# Fitting a nanobody to a RuvABC endonuclease

The target is the endonuclease subunit of the RuvABC resolvasome from Bradyrhizobium, a complex that resolves the four-way DNA structures called Holliday junctions. The site is a patch where loops and strands meet a helix near the target's C-terminus, and the binder is a 116-residue nanobody. Every structure and outcome here is computed rather than measured.

Target sequence: MTNDHRSLLVLSIYLNTRGFAFVVFEGQLSPYDWGIRETRGPRKGKRCLPRISQVIDRYAPDVLVIQDTSEQGTRRAGWISKLNGSIAGLAKDRAIPVCAYSRDQVRRALECYGCPNKQGLAEVIAKHIPAFEQYVPPPRKPWMSEDRRMGLFDAAALALLFFQSADTSAR

Starting nanobody: EVQLVESGGGLVQPGRSLTLSCAASGFTLSDALVGWYRQAPGKQRELVAAIFGSLAFYADSVKGRFTISRDNAKNSIYLQMNSLRPEDTALYYCAALDPSAGVYYWGQGTQVTVSS

Predicted starting complex, target first:
Amino acid sequence: MTNDHRSLLVLSIYLNTRGFAFVVFEGQLSPYDWGIRETRGPRKGKRCLPRISQVIDRYAPDVLVIQDTSEQGTRRAGWISKLNGSIAGLAKDRAIPVCAYSRDQVRRALECYGCPNKQGLAEVIAKHIPAFEQYVPPPRKPWMSEDRRMGLFDAAALALLFFQSADTSAR
Amino acid sequence: EVQLVESGGGLVQPGRSLTLSCAASGFTLSDALVGWYRQAPGKQRELVAAIFGSLAFYADSVKGRFTISRDNAKNSIYLQMNSLRPEDTALYYCAALDPSAGVYYWGQGTQVTVSS
Repeated sequence: MTNDHRSLLVLSIYLNTRGFAFVVFEGQLSPYDWGIRETRGPRKGKRCLPRISQVIDRYAPDVLVIQDTSEQGTRRAGWISKLNGSIAGLAKDRAIPVCAYSRDQVRRALECYGCPNKQGLAEVIAKHIPAFEQYVPPPRKPWMSEDRRMGLFDAAALALLFFQSADTSAR
Repeated sequence: EVQLVESGGGLVQPGRSLTLSCAASGFTLSDALVGWYRQAPGKQRELVAAIFGSLAFYADSVKGRFTISRDNAKNSIYLQMNSLRPEDTALYYCAALDPSAGVYYWGQGTQVTVSS
């Protein structure tokens, strides 16, 4: 297999308390591959990092898109924030440019889709990316934790923001 | 045939500025992912800055000091390097991913030396 004749590959990675989700886009709105990887037990950050490194090496993306957690300062995100920094380090070692977006940046950018919540966002993304339709979780009741599949749509949202932010060169 | 030609390197004192240029022929840079990379002796090649569409990317070590830009009319990419430090001494390469061909092209490199 040769990688010499491919479109721009954009890998987005979204971290949460269960592990991580990723999407590989081959151009705008064209997912090439994706996955949800749960990690259980102690030292989740250290256990996630080798799996994330394998994903980066497998796809050799031209751009990596991650969440910017440094501005949020949440205590629940301690190991996630450290892991996010380590992911940026993996990209640096491979000379891969990294784009990082805060939760507020993603939320504001996606308001143009008319999405009042994460469920609405997942449904809109699935409408534009039919391959993701089967992953749309059922509506969450107030007492339920977030469905594991939601991370896929969070990762997709990061990549869509990247493409939206880049798309003004035609002027 | 696709070519990337860097220019603008040289010997400068710490704190001074240089502008690197990368001119492309044989393909159009406007929609390409284009980057400046550097390699110092005994060190691994590293990304310095990249540009894709309206987005610019910078290594942490150069943020606030270096600025990447594109001039579509000249089919060229520039790196403005301000407040240069001895640690910036390296061979600087331009590289571009041509989205239509799906391959990376590399220039020959231009030397930047920051020394008293």

Residues are numbered sequentially along each chain, not by an antibody scheme. In the starting model, the nanobody's CDR2 loop lies against target V63, P97 to C99, and the helix bearing F162, S165 and A166. CDR1 and CDR3 meet target L8 and D62, while the framework reaches target D93, A95 and P97. Each design mutates the parent sequence, meaning the best one so far.

## 1. A50W/L97V/V103R

How does A50W/L97V/V103R affect the bound state?

Result: It is predicted to be strongly destabilised, so the parent sequence stays.

Binder L97, in CDR3, rests against target L8 and D62. Binder A50 only grazes target P97, as binder V103 does target D4 and H5. The variant cannot be placed reliably on the target. A bulky tryptophan, a shorter valine or a new charge could each be responsible.

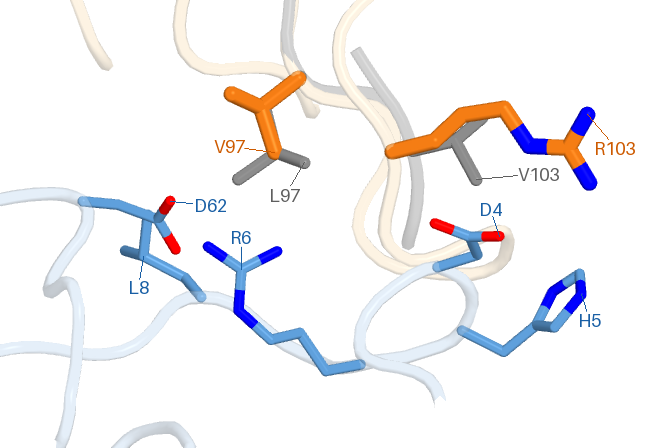
L97V and V103R laid onto the parent's pose near target D4, H5, R6, L8 and D62, with old side chains gray, new ones orange and target residues blue. The close-ups each come from a single predicted structure, whose polar contacts are dashed; the discussion ignores those that don't recur across predictions.

## 2. L97R

Does the L97R variant bind more or less avidly than the parent sequence?

Result: Far less avidly, by prediction. The mutation is not kept.

The leucine beside target L8 and D62 becomes a long, positively charged side chain. Arginine could in principle pair with the aspartate, but no dependable pose emerges to show it. In this sequence, at least, a nearby opposite charge appears insufficient.

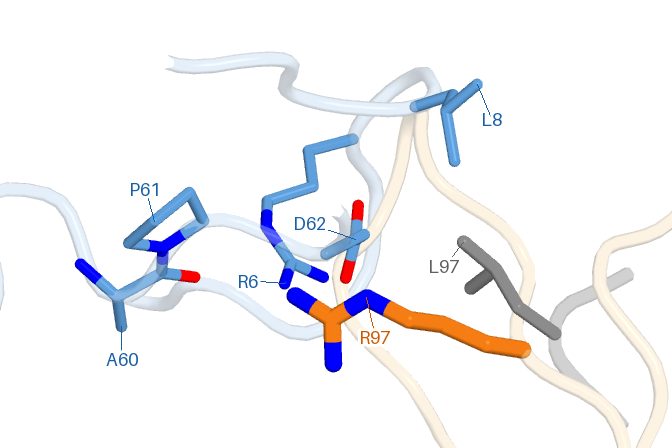
L97R laid onto the parent's pose, near target R6, L8, A60, P61 and D62.

## 3. L55V

Is L55V likely to improve, impair or maintain binding?

Result: It is predicted to improve binding, and L55V joins the parent sequence.

Valine at this CDR2 position touches the same target helix residues as leucine did: F162, S165 and A166. Neighbouring binder S54 gives up its hydrogen bond to the backbone of target S165. The contacts do not explain the gain, though a more compact side chain may sit more comfortably against the helix.

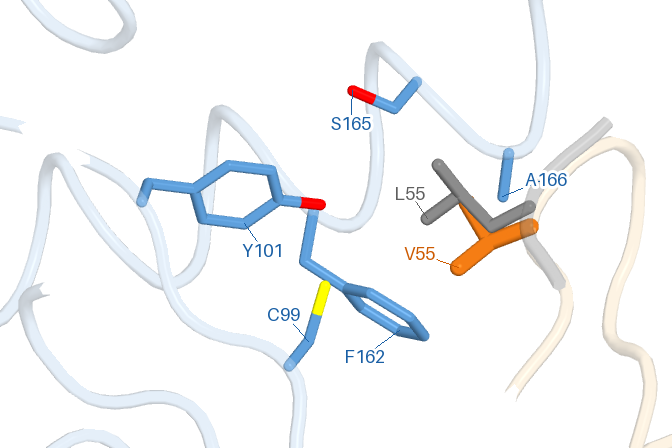
L55V with target C99, Y101, F162, S165 and A166.

## 4. F52M

Would we expect the F52M variant to bind less well than the parent sequence?

Result: Yes, much weaker binding is predicted, and F52 stays.

Binder F52 spans target L8 and the helix residues F162 and A166. With methionine there, the model finds no convincing arrangement of the complex. Methionine is hydrophobic but flexible, so the patch may need the broad, rigid face of a ring.

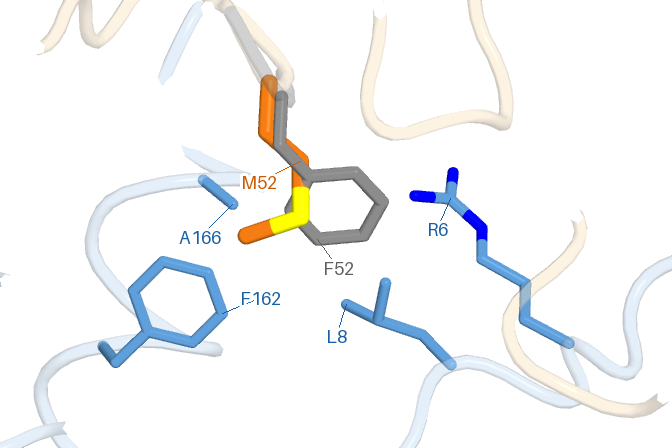
F52M laid onto the parent's pose, near target R6, L8, F162 and A166.

## 5. S54G

Imagine the parent sequence changed only by S54G. How would its affinity compare?

Result: Predicted affinity is roughly unchanged, and the parent sequence stays.

Binder S54 makes a backbone-to-backbone hydrogen bond with target A166, and glycine keeps it. That bond needs no side chain, which probably explains why the serine hydroxyl can go at little cost.

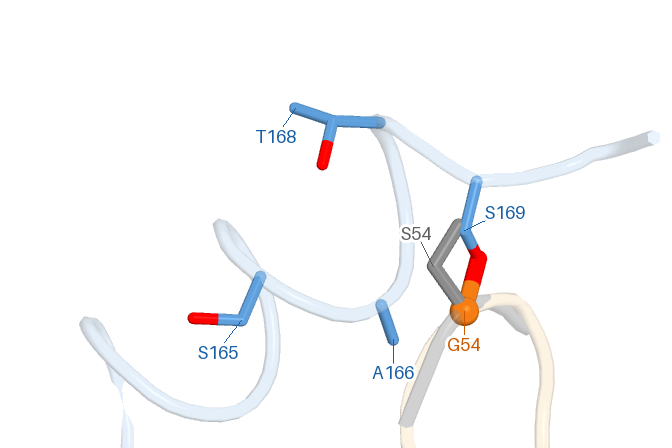
S54G with target S165, A166, T168 and S169.

## 6. S54L

What does S54L do to the bound state?

Result: The modelled bound state is stabilised. The parent sequence now carries S54L/L55V.

Leucine preserves the backbone bond to target A166 and adds packing against target A166, D167, T168 and R171. Covering this extra surface around the end of the helix is a plausible source of the gain.

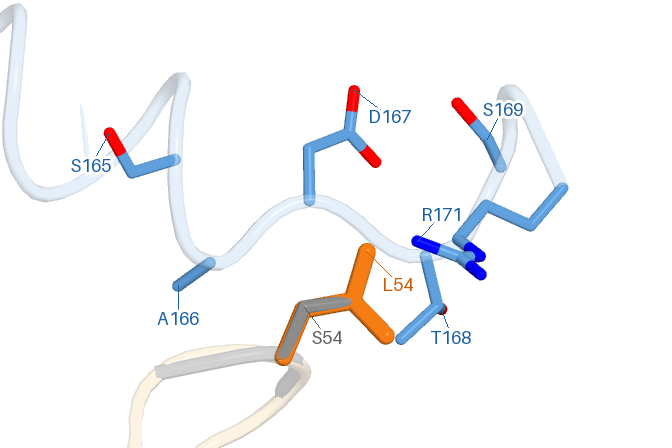
S54L with target S165 to S169 and R171.

## 7. F52V/G53L/L54D

Is F52V/G53L/L54D a more or less avid binder than the parent sequence?

Result: It is predicted to be far less avid, and all three mutations are dropped.

Binder V52 keeps target L8 and F162 but trades A166 for V63. Where binder G53 only brushed the target, L53 lies against target L8, F162, F163 and A166. Binder D54 loses the backbone bond and nearly all of leucine's packing.

Elsewhere, binder L33 leaves target L8 and D62, and binder V55 leaves target S165. The new contacts at position 53 apparently cannot offset these losses, though no single mutation can be blamed.

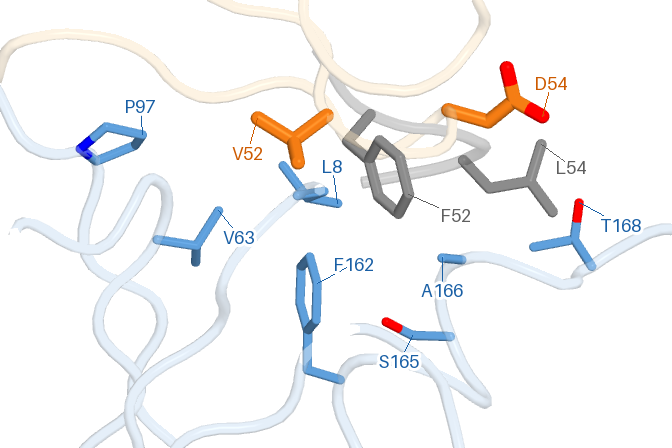
F52V and L54D with target L8, V63, F162, A166 and T168.

## 8. F52Y/L54G/P99V

Should F52Y/L54G/P99V improve, impair or maintain binding?

Result: It is expected to impair binding severely. The parent sequence is unchanged.

The mutations add a hydroxyl to the ring facing target L8, F162 and A166, remove the leucine at the helix end, and replace a CDR3 proline that skims target H5 and R6. No trustworthy pose results. Gaining a glycine and losing a proline could loosen both loops, but the three effects cannot be separated.

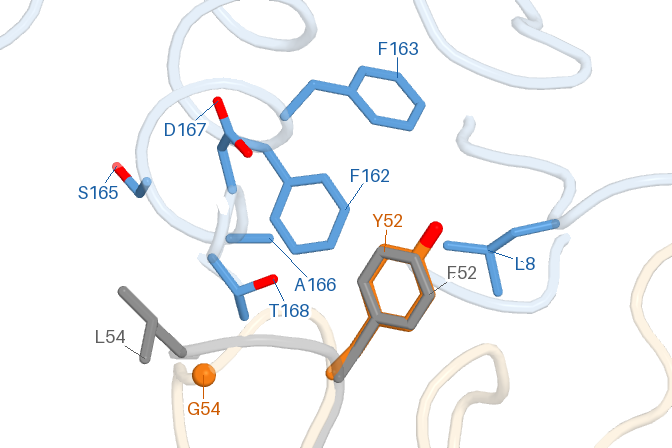
L54G and F52Y laid onto the parent's pose, near target L8, F162, F163 and S165 to T168.

## 9. L33I

Should we anticipate weaker binding from L33I?

Result: Yes, the prediction is far weaker, so L33 remains.

Binder L33, in CDR1, touches target L8 and D62, whereas isoleucine reaches only L8. The two side chains are isomers, but isoleucine branches closer to the backbone. That suggests shape matters here as well as hydrophobicity.

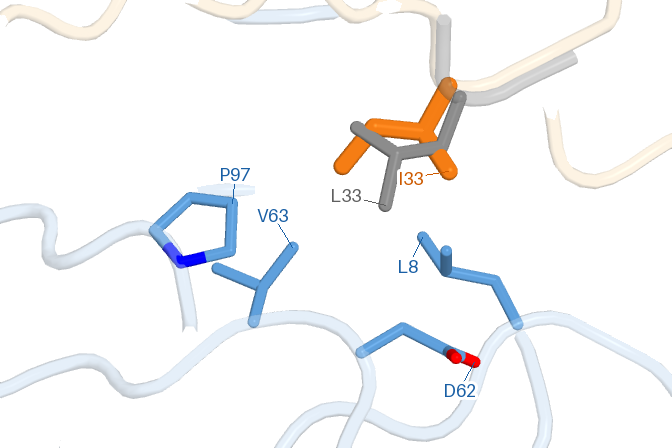
L33I with target L8, D62, V63 and P97.

## 10. L97N/V103Q/Y104D

Picture the parent sequence with L97N/V103Q/Y104D. Where would its affinity stand?

Result: Computed affinity is much lower, and none of the mutations is kept.

In the parent, binder L97 leans on target R6 and D62, binder Y104 hydrogen-bonds to that same D62, and binder V103 lightly meets target N3. The variant has no reliable pose. Aspartate at 104 would replace a hydrogen-bond donor with a negative charge near target D62, a plausible problem that this design does not isolate.

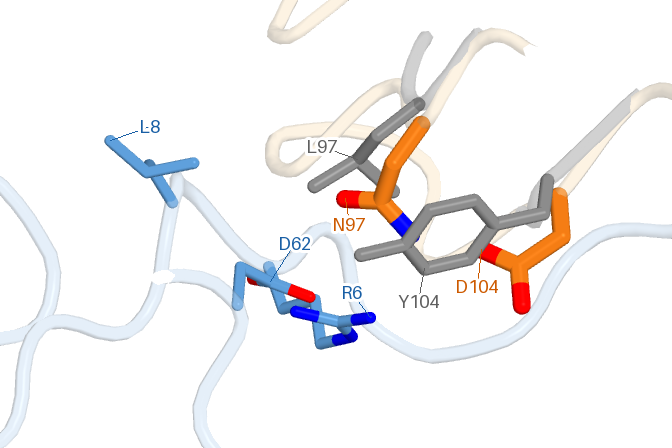
L97N and Y104D laid onto the parent's pose, near target R6, L8 and D62.

## 11. F57T/S100R/Y105T

How does the bound state respond to F57T/S100R/Y105T?

Result: It is greatly destabilised in the prediction, and the parent sequence stands.

Binder F57 covers a hydrophobic patch of target V63, P97, V98, C99 and F162, while threonine only grazes P97 to C99. Binder S100's backbone hydrogen bond to target H5 disappears with arginine, and position 105 has no steady contact either way. The pose shifts, and binder Q44 loses its bond to the backbone of target D93. Losing the ring is a likely contributor, though it is not tested alone.

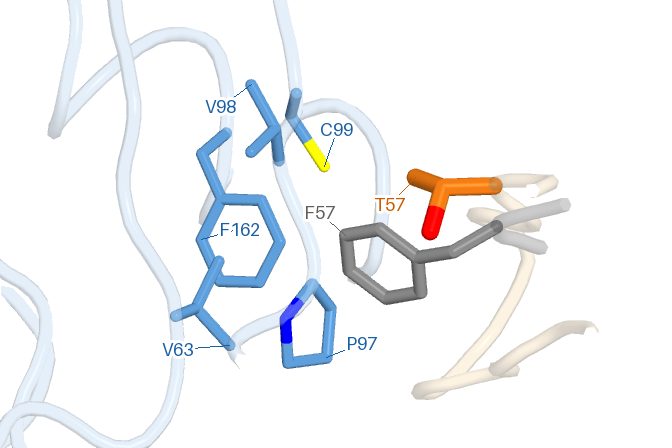
F57T with target V63, P97, V98, C99 and F162.

## 12. V103G

Does V103G make the nanobody bind more or less avidly?

Result: It is predicted to bind about equally avidly, and V103 is retained.

Binder V103 makes only glancing contact with target N3, and glycine does much the same with target T2 and H5. This side chain seems to contribute little at the edge of the interface.

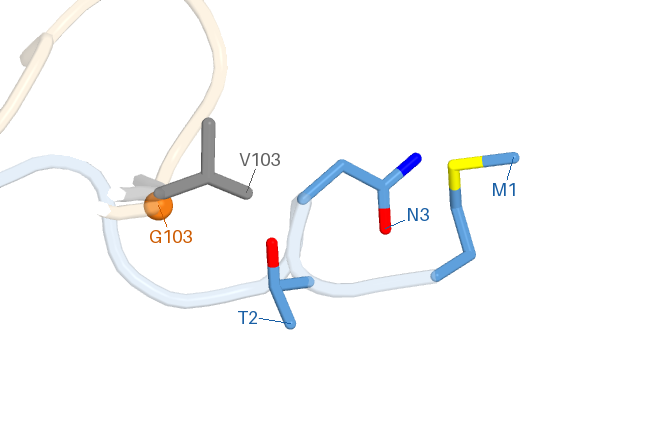
V103G with target M1, T2 and N3.

## 13. L54A/V55I/L97R

Would L54A/V55I/L97R improve, impair or maintain binding?

Result: Predicted binding is greatly impaired, so the parent sequence stays.

Binder R97 forms a salt bridge with target D62 and a hydrogen bond to the backbone of target P61, but the nanobody moves. The backbone bond at binder position 54 slips from target A166 to S169 and A170. Binder I55 meets target L8 instead of the helix, and binder Q44 loses target D93. The salt bridge apparently does not compensate for the displacement.

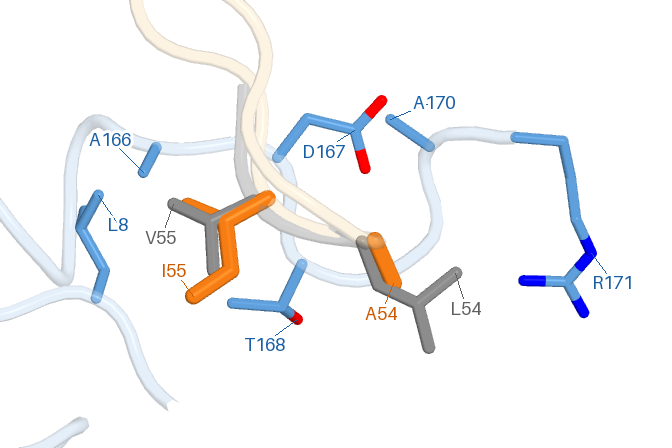
L54A and V55I, with the parent laid onto the new pose, near target L8, A166 to T168, A170 and R171.

## 14. L54A

Would L54A alone be expected to weaken binding?

Result: No, comparable binding is predicted. The parent sequence keeps L54.

Alanine retains the backbone bond and packing with target A166 but no longer reaches target D167, T168 or R171. Those outer contacts therefore look dispensable. Leucine's advantage over serine may come mainly from nonpolar contact with A166.

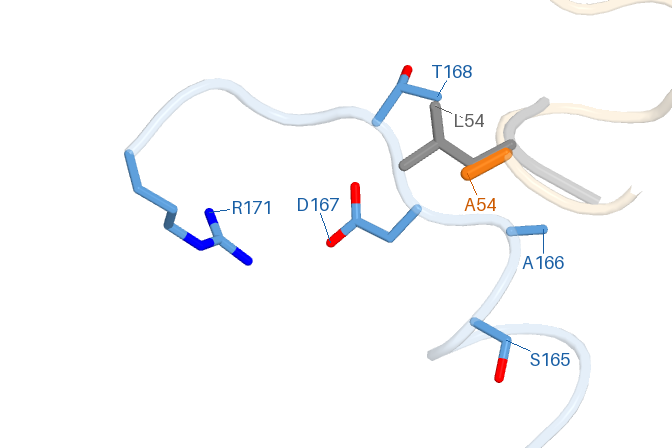
L54A with target S165 to T168 and R171.

## 15. F52Y/L54A/L97R

Suppose the parent sequence takes on F52Y/L54A/L97R. How would its affinity compare?

Result: Predicted affinity is higher, and all three mutations are carried forward.

Binder Y52 keeps the ring's contacts with target L8, F162 and A166, and binder A54 holds on to A166. Where leucine lay against target R6 and D62, binder R97 forms a salt bridge with D62, rests against L8 and D62, and hydrogen-bonds to the target backbone at H5, R6 and S7.

L54A alone is neutral, which points to F52Y, L97R or the combination. Both also appear in designs that fare much worse, so context seems decisive. Arginine may help only when CDR2 seats the nanobody suitably, though the contacts do not establish this.

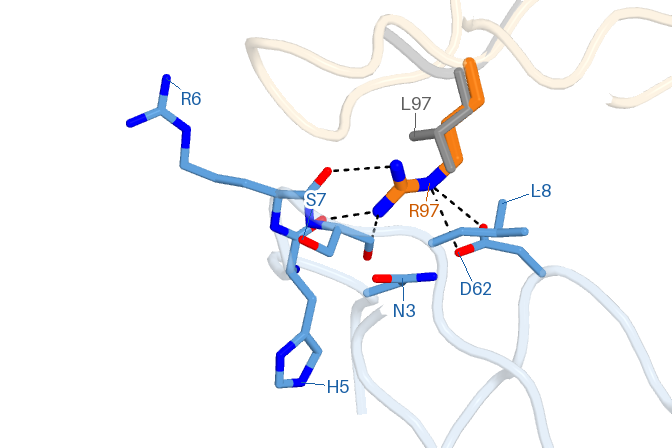
L97R with target N3, H5, R6, S7, L8 and D62.

## What this target wants from a binder

Design 15 is the best overall, differing from the start by F52Y/S54A/L55V/L97R. Its interface is confidently modelled, and its predicted binding is far better than the starting nanobody's.

Final sequence: EVQLVESGGGLVQPGRSLTLSCAASGFTLSDALVGWYRQAPGKQRELVAAIYGAVAFYADSVKGRFTISRDNAKNSIYLQMNSLRPEDTALYYCAARDPSAGVYYWGQGTQVTVSS

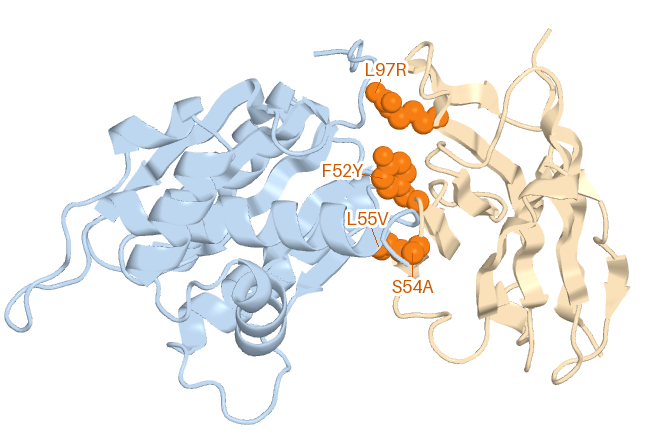
The whole final complex, with the target pale blue, the binder pale orange and the side chains that differ from the start as orange spheres.

The predictions favor a hydrophobic centre built from CDR2. That means an aromatic ring at binder 52 across target L8, F162 and A166, a compact valine at binder 55 against the helix, and probably phenylalanine at binder 57 over target V63 and P97 to C99. Binder 54 does best with alanine or leucine, its backbone bonded to target A166.

Around target D62, they favor leucine at binder 33, and the best design keeps a hydrogen-bonding tyrosine at binder 104. Arginine at binder 97 can engage both that aspartate and the target's N-terminal backbone, but is favored only alongside binder Y52, A54 and V55. Framework Y37, Q44 and L47 complete the interface and are never varied, while binder 103 tolerates glycine.

The predictions argue against removing the ring at 52 or putting isoleucine at 33. Less certainly, since they come with other mutations, they also disfavor threonine at 57, aspartate at 54 or 104, and changes that slide CDR2 off its place on the helix.